Biochemist: A tyrosine sits among a phenylalanine, a leucine and several charged side chains on the helical surface of our target, a GreA/GreB C-terminal domain-containing transcription elongation factor protein from Mucilaginibacter.

The target sequence is: MRTIPLILTKEEYKLLTDQYESVTTPVFNKQKLFQELKDAKIVGPQSMPLNVVSSNSDVLIWNINKNQTFSISIVAEDSPERGTNKIRVTDPIVVALLGYPAGAMTEWEMKDGINKFKVISVGQGRVDDALAGHHRS

The starting design, a 67-residue minibinder, is: GEIDYDEVRRVVRRAYRERDRPGGRRRIRRARRMVRRALFQALDEPPEDPDRFPELLALLEFLSMLQ

The two are predicted to dock like this:
């Protein structure tokens, strides 16, 4: 039984559509994208739940096949941010997890075969410097 | 505007039928753009027939295999 549909912004949906159309996308991934894109829920960016992987998220990920846990900070393709864990939204690991909530598991075909991933936790991206200047409390 | 699904299908069929004629690749790219536009418009205004959205996705995949 298909469970909870992905939650995506319109821009994220377009990104996944690009991957769906790409001739280099493995058949396994195209079949998953068809189902995901068919059932997706579209939200505005301000309505994105805090526990859903989005284009600005910090994500803790467990690769079950390799028993490896790692984190990434998802950045826009045109972001000036650089770093070892700054991963562009078009990277296969981001495409695999976009729109999934914390606790979800999914399979994705990587270069080394089909891997199962679990989203351990989702944090929202960069702290805005403007928020640091607020005298709220 | 409302999506004209019959027109979308006609454009896709023509692009396929004439794919080996001069301009065939351009016609396929144009058909893909039309289907993509229809798909994204359907996100904003979901069609009443539930089969329309999966049909657009299937047409998009079909066209991608012709590039």
């Amino acid at each position: 039984m298909r469970t909870i549909p992905l939650i995506l912004t319109k821009e994220e949906y377009k990104l996944l559509t690009d991957q769906y159309e790409s001739v280099t996308t493995p058949v396994f991934n195209k079949q998953k994208l068809f189902q995901e894109l068919k059932d997706a829920k579209i939200v505005g960016p301000q309505s994105m739940p805090l526990n859903v992987v989005s284009s600005n998220s910090d994500v803790l990920i467990w690769n079950i096949n390799k028993n490896q846990t790692f984190s990434i900070s998802i950045v826009a393709e045109d972001s000036p941010e650089r770093g070892t864990n700054k991963i562009r939204v078009t990277d296969p690991i981001v495409v695999a997890l976009l729109g999934y909530p914390a606790g979800a598991m999914t399979e994705w075909e990587m270069k080394d075969g089909i891997n199962k991933f679990k989203v351990i936790s989702v944090g929202q991206g960069r702290v805005d410097d403007a928020l640091a200047g607020h005298h709220r409390s | 505007g409302e999506i004209d699904y019959d027109e979308v299908r006609r454009v896709v069929r023509r692009a396929y039928r004439e794919r080996d004629r001069p301009g065939g690749r351009r016609r396929i790219r144009r058909a893909r753009r039309m289907v993509r536009r229809a798909l994204f418009q359907a996100l904003d205004e979901p069609p009443e027939d539930p089969d329309r959205f999966p049909e657009l996705l299937a047409l998009l995949e079909f066209l991608s295999m012709l590039q």

How does it meet that tyrosine?

Structural biologist: All structures and outcomes here are predictions from models, untested by experiment. The tyrosine is the target's Tyr20, met by Leu57 and Glu61 from binder helix 3. On helix 2, Leu39, Phe40 and Leu43 cover the target's Tyr13, while Arg32, Arg36 and Asp44 form salt bridges.

Biochemist: What does Phe53→Gln + Ser64→Asn + Gln67→Met do to the binder?

Structural biologist: It is predicted to be very damaging. On helix 3, Gln53 replaces aromatic packing against the target's Tyr13 and Lys38 with hydrogen bonds to Tyr13 and the Leu37 backbone. Asn64 gains a hydrogen bond to the target's Glu21 backbone, but terminal residue 67 loses one there and leaves Val23. The new bonds may not repay the lost packing.

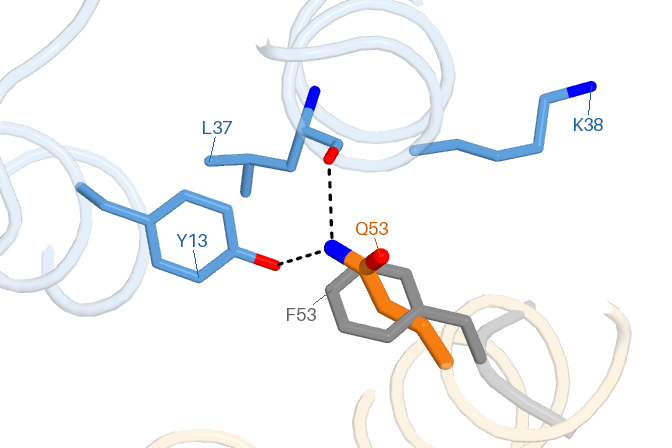
Phe53→Gln, with the old side chain gray, the new one orange, and target residues Tyr13, Leu37 and Lys38 blue. Only one of the repeated predictions is pictured each time, with dashes for its possible hydrogen bonds; the text counts only contacts that most of the models share.

Biochemist: And Glu61→Phe?

Structural biologist: This mutant outperforms the start in silico and becomes the best design so far. Glu61 hydrogen-bonds to the target's Tyr20, whereas Phe61 lies against both Tyr20 and Lys30. A ring plausibly suits the tyrosine and the hydrocarbon stretch of the lysine.

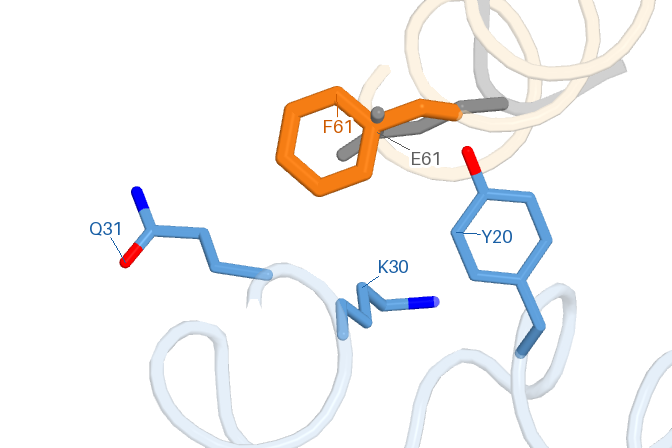
Glu61→Phe beside the target's Tyr20, Lys30 and Gln31.

Biochemist: What about Arg36→Gln + Leu39→Val + Ala58→Trp?

Structural biologist: That is far inferior by the score. Arg36's salt bridges to the target's Asp18 and Glu21 give way to a hydrogen bond with Glu21, and the shorter Val39 hardly reaches the target's Tyr13. Trp58, like the alanine, only grazes the target. Lost charge pairing and lost packing could both contribute.

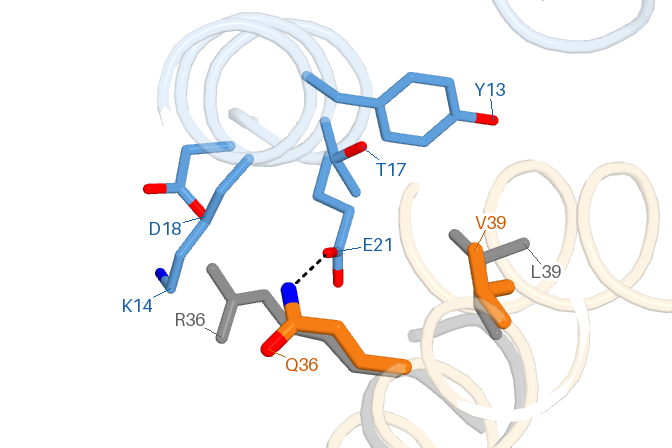
Arg36→Gln + Leu39→Val with the target's Tyr13, Asp18 and Glu21.

Biochemist: How does Arg21→Gly fare?

Structural biologist: It is predicted to be neutral and is not kept. Binder position 21 lies in a loop, where neither residue makes lasting contact with the target.

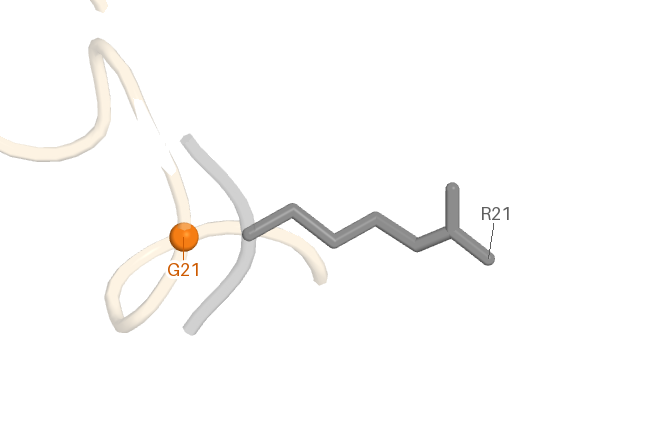
Arg21→Gly, with no target residue near enough to draw.

Biochemist: And Leu43→Phe + Phe61→Ala + Ser64→Val?

Structural biologist: It is expected to be a much weaker binder. Ala61 touches the target's Tyr20 and Phe34 but no longer Lys30, and Val64 cannot hydrogen-bond to that lysine as Ser64 does. The bond from the binder's Leu57 backbone to Tyr20 also goes. Phe43 adds contact with the target's Lys10, so there are gains alongside the losses, and no single substitution can be blamed.

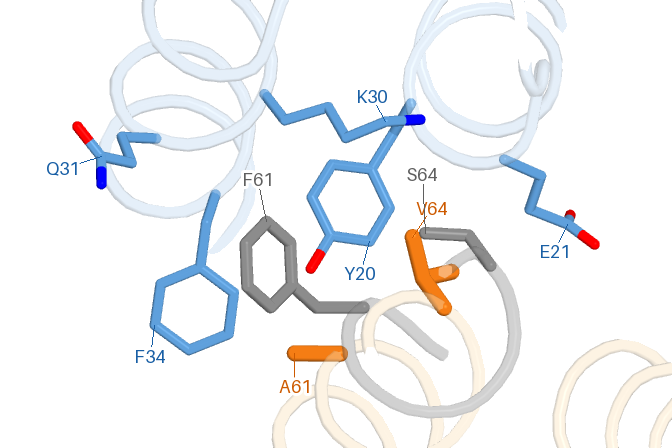
Phe61→Ala + Ser64→Val near the target's Tyr20, Glu21, Lys30 and Phe34.

Biochemist: What comes of Val8→Ile + Val11→Ala + Phe53→Met?

Structural biologist: The set is predicted to be beneficial, and all three are carried forward. Positions 8 and 11, on helix 1, have no stable target contact, and Met53 only brushes the target's Tyr13, against which Phe53 rests. The binder's Arg32 gains packing with the target's Glu21, but the contacts do not really explain the improvement.

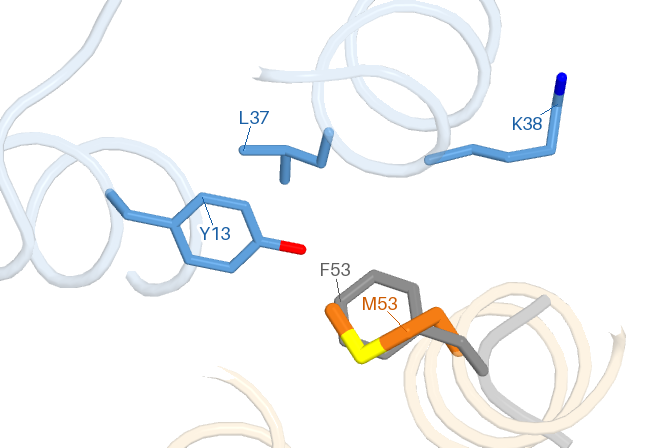
Phe53→Met with the target's Tyr13, Leu37 and Lys38.

Biochemist: How about Phe40→Arg + Leu57→Met + Leu60→Met?

Structural biologist: It underperforms badly in silico, and the binder cannot be placed reliably. In the best design so far, Phe40 covers the target's Lys14 and Thr17, Leu57 nestles among its Tyr20, Phe34, Leu37 and Lys38, and Leu60 meets its Tyr20 and Glu21. Arginine may be repelled by Lys14, and flexible methionines may fit less snugly than leucines.

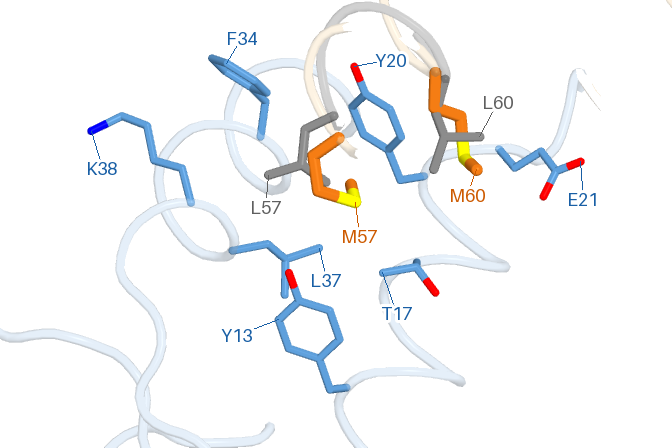
Leu57→Met + Leu60→Met among the target's Tyr20, Glu21, Phe34 and Leu37.

Biochemist: And Arg32→Val + Leu57→Tyr + Ala58→Val?

Structural biologist: Together they are predicted to be strongly deleterious. Val32 forfeits the salt bridge to the target's Glu21, and Val58 stays peripheral. Tyr57 gains a hydrogen bond to the target's Tyr13 but leaves Lys38, while the binder's Leu39 and Pro54 lose their packing. Perhaps the larger ring pushes those neighbours away from the surface.

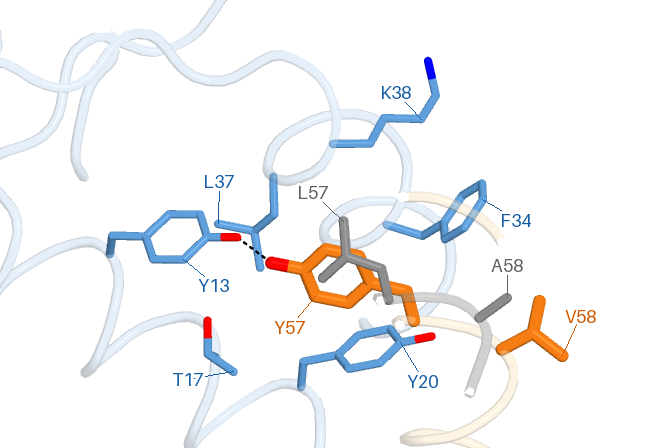
Leu57→Tyr + Ala58→Val with the target's Tyr13, Tyr20, Phe34 and Lys38.

Biochemist: What happens with Arg32→Asn + Leu43→Phe + Leu57→Pro?

Structural biologist: A far weaker binder is expected, with no trustworthy bound arrangement from which to read new contacts. Asn32 lacks the charge that pairs with the target's Glu21, Phe43 adds bulk, and proline could distort helix 3 just where Leu57 fills the hydrophobic patch.

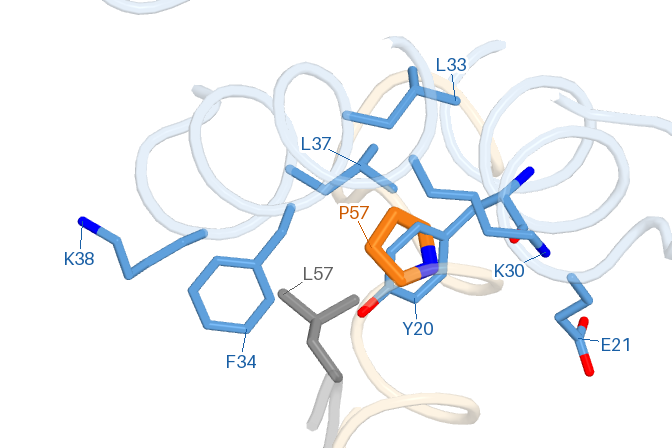
Leu57→Pro, laid onto the earlier design's pose, with the target's Tyr20, Phe34, Leu37 and Lys38.

Biochemist: What does the reversal, Phe61→Glu, do?

Structural biologist: It is predicted to be tolerated, with about the same result, so Phe61 stays. Glu61 still leans on the target's Tyr20 but loses Lys30. The ring's earlier advantage may therefore depend on the rest of the binder, which has since changed.

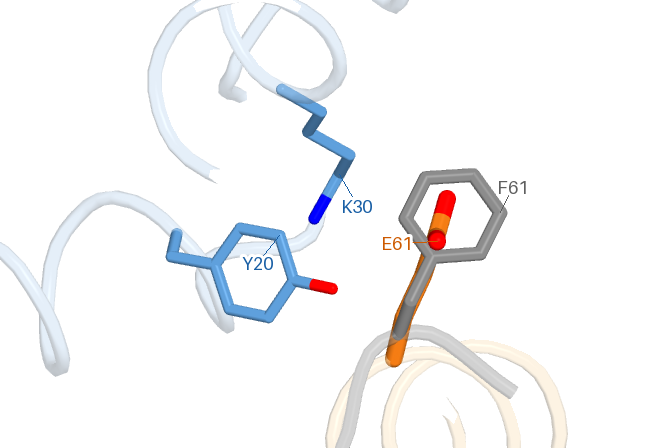
Phe61→Glu beside the target's Tyr20 and Lys30.

Biochemist: And Arg36→Thr + Pro54→Trp + Leu60→His?

Structural biologist: By the score it is greatly inferior, and its position on the target is uncertain. Threonine cannot reproduce Arg36's salt bridges, tryptophan is far bulkier than the proline beside the target's Lys38, and histidine brings polarity where Leu60 meets the target's Tyr20. Any of these could be responsible.

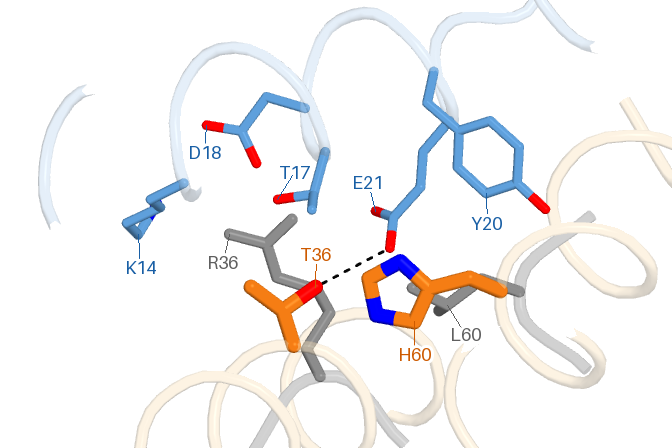
Arg36→Thr + Leu60→His near the target's Asp18, Tyr20 and Glu21.

Biochemist: What about Leu43→Tyr + Asp44→Glu + Met65→Ile?

Structural biologist: This mutant underperforms by a wide margin in silico. Yet Tyr43 retains the leucine's contacts with the target's Lys10, Tyr13 and Ile42, Glu44 keeps the salt bridge to Lys10, and Ile65 loses only a glancing touch on the target's Val27. The contacts leave so large a drop unexplained.

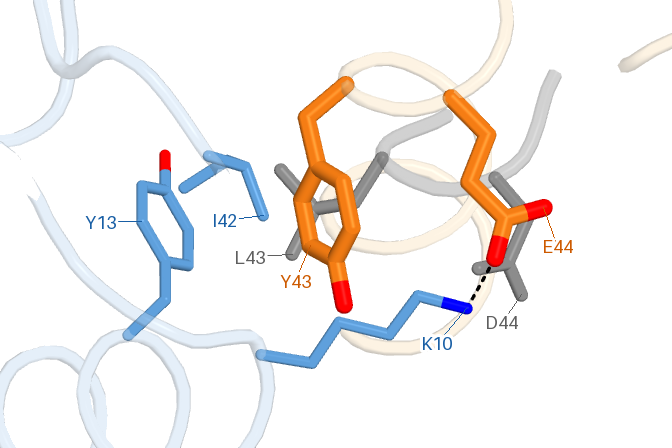
Leu43→Tyr + Asp44→Glu with the target's Lys10, Tyr13 and Ile42.

Biochemist: How does Glu2→Pro + Pro54→Thr + Phe62→Ile compare?

Structural biologist: The prediction is neutral, and nothing is adopted. Thr54, on helix 3, keeps contact with the target's Lys38 and adds Phe34 without evident benefit. Binder positions 2 and 62 have no steady partner on the target before or after.

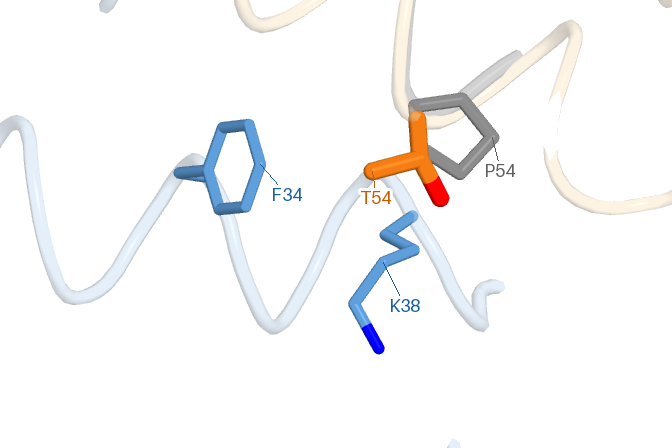
Pro54→Thr beside the target's Phe34 and Lys38.

Biochemist: And Ala42→Ser + Leu59→His + Ser64→Gln?

Structural biologist: The combination is predicted to be advantageous and becomes the best design so far. Gln64 stays against the target's Glu21 but drops the serine's hydrogen bond to Lys30. Positions 42 and 59, on helices 2 and 3, become more polar without engaging the target. No new contact accounts for the gain.

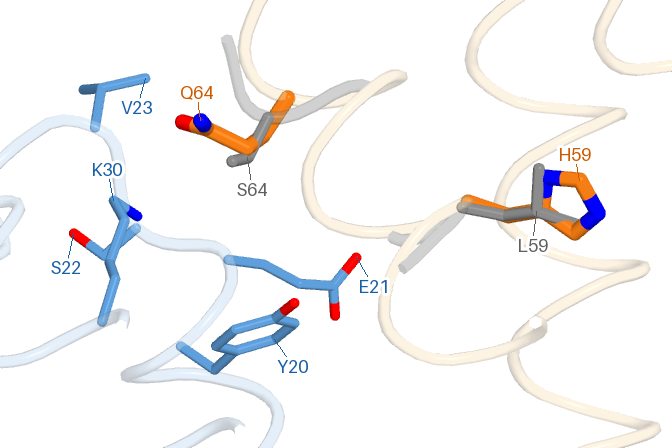
Leu59→His + Ser64→Gln with the target's Tyr20, Glu21 and Lys30.

Biochemist: What of Arg52→Leu + Phe62→Ile + Gln64→Ser?

Structural biologist: It is about level by the score and is not retained. Ser64 recovers its hydrogen bond to the target's Lys30, while positions 52 and 62 remain out of steady contact. That suggests Gln64 alone does not explain the preceding gain.

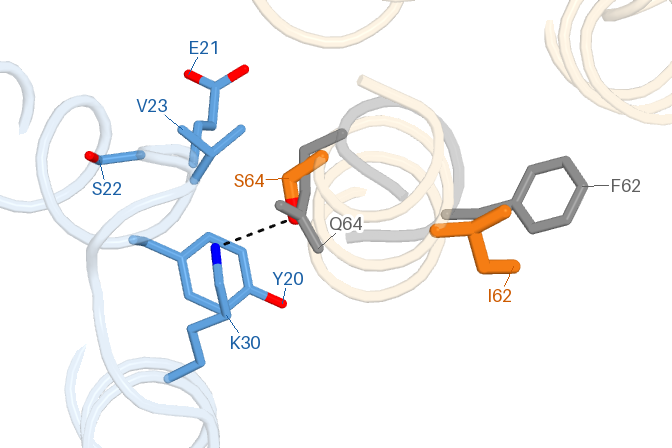
Phe62→Ile + Gln64→Ser with the target's Tyr20, Glu21 and Lys30.

Biochemist: And Phe40→Arg + Pro54→Tyr + Gln64→Ser?

Structural biologist: These are predicted to be highly damaging. Phe40 spans the target's Tyr13, Lys14 and Thr17, whereas Arg40 holds on to nothing. Tyr54 meets the target's Phe34 instead of Lys38, and Ser64 again bonds to Lys30. The binder's Phe61 and Met65 gain contacts while Leu43 and Leu60 lose some. Since Ser64 appears tolerated in the previous mutant, suspicion falls on positions 40 and 54.

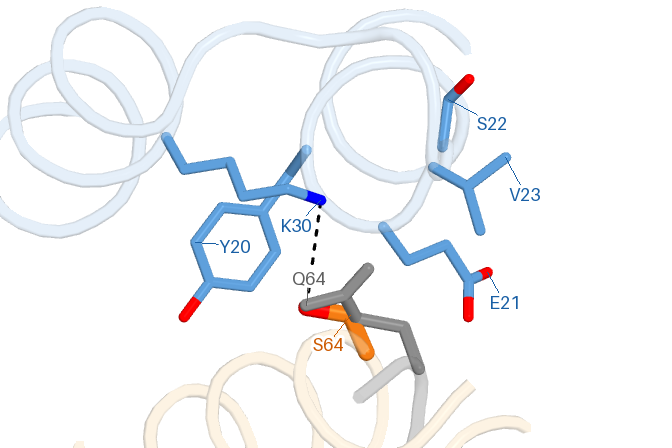
Gln64→Ser near the target's Glu21, Val23 and Lys30.

Biochemist: What does Phe40→Arg + Asp44→Glu + Leu60→Met give?

Structural biologist: It is expected to bind much more weakly, and no dependable complex emerges. The Phe40 ring is gone, the acid that pairs with the target's Lys10 is longer, and the branched leucine beside its Tyr20 and Glu21 is replaced. Every mutant carrying Arg40 fares poorly, though always with other substitutions.

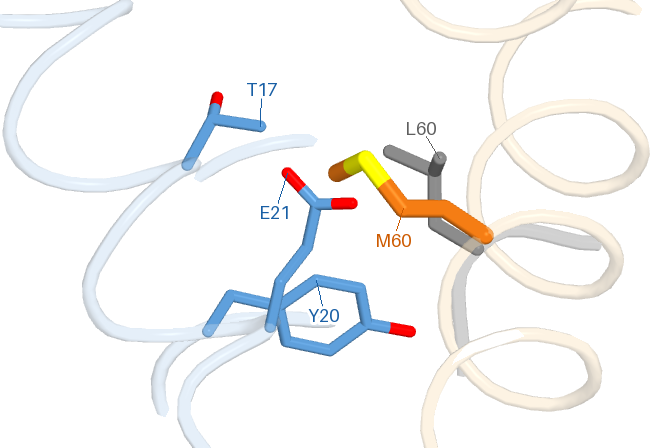
Leu60→Met, laid onto the earlier design's pose, with the target's Thr17, Tyr20 and Glu21.

Biochemist: Which design is best overall?

Structural biologist: The one carrying Val8→Ile + Val11→Ala + Ala42→Ser + Phe53→Met + Leu59→His + Glu61→Phe + Ser64→Gln. It is far superior to the start by the score, and its interface is predicted with confidence.

Its sequence is: GEIDYDEIRRAVRRAYRERDRPGGRRRIRRARRMVRRALFQSLDEPPEDPDRMPELLAHLFFLQMLQ

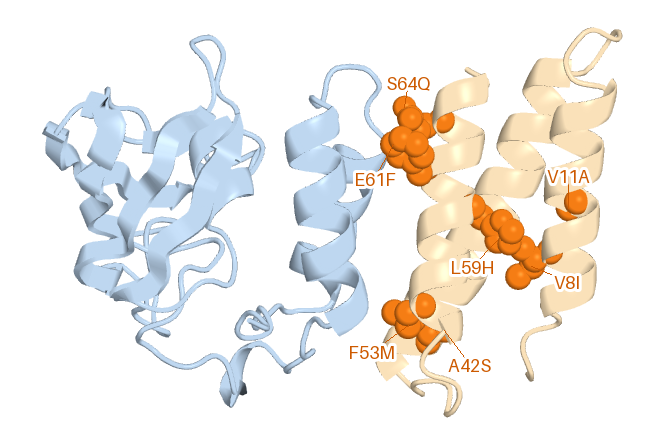
The whole final complex, with the target pale blue, the binder pale orange and side chains that differ from the start as orange spheres.

Biochemist: So what does this target want from a binder?

Structural biologist: The predictions favor a hydrophobic centre flanked by complementary charges. On binder helix 3, Leu57 fills the patch formed by the target's Tyr20, Phe34, Leu37 and Lys38, with its backbone hydrogen-bonded to Tyr20. Leu60 and Phe61 adjoin the same tyrosine, although glutamate at 61 does about as well in one background. On helix 2, Leu39, Phe40 and Leu43 cover the target's Tyr13. Around them, the favored designs keep arginines at 32 and 36 for the target's acidic Asp18 and Glu21, and aspartate at 44 for its Lys10. There is some latitude at binder position 54, for proline or threonine, and at 64, for serine or glutamine.

The predictions disfavor removing those arginines, putting arginine at 40, placing aromatic rings at 43 or 54, and replacing the leucines at 57 and 60. Each of these warnings comes from combined substitutions, so the individual costs remain uncertain.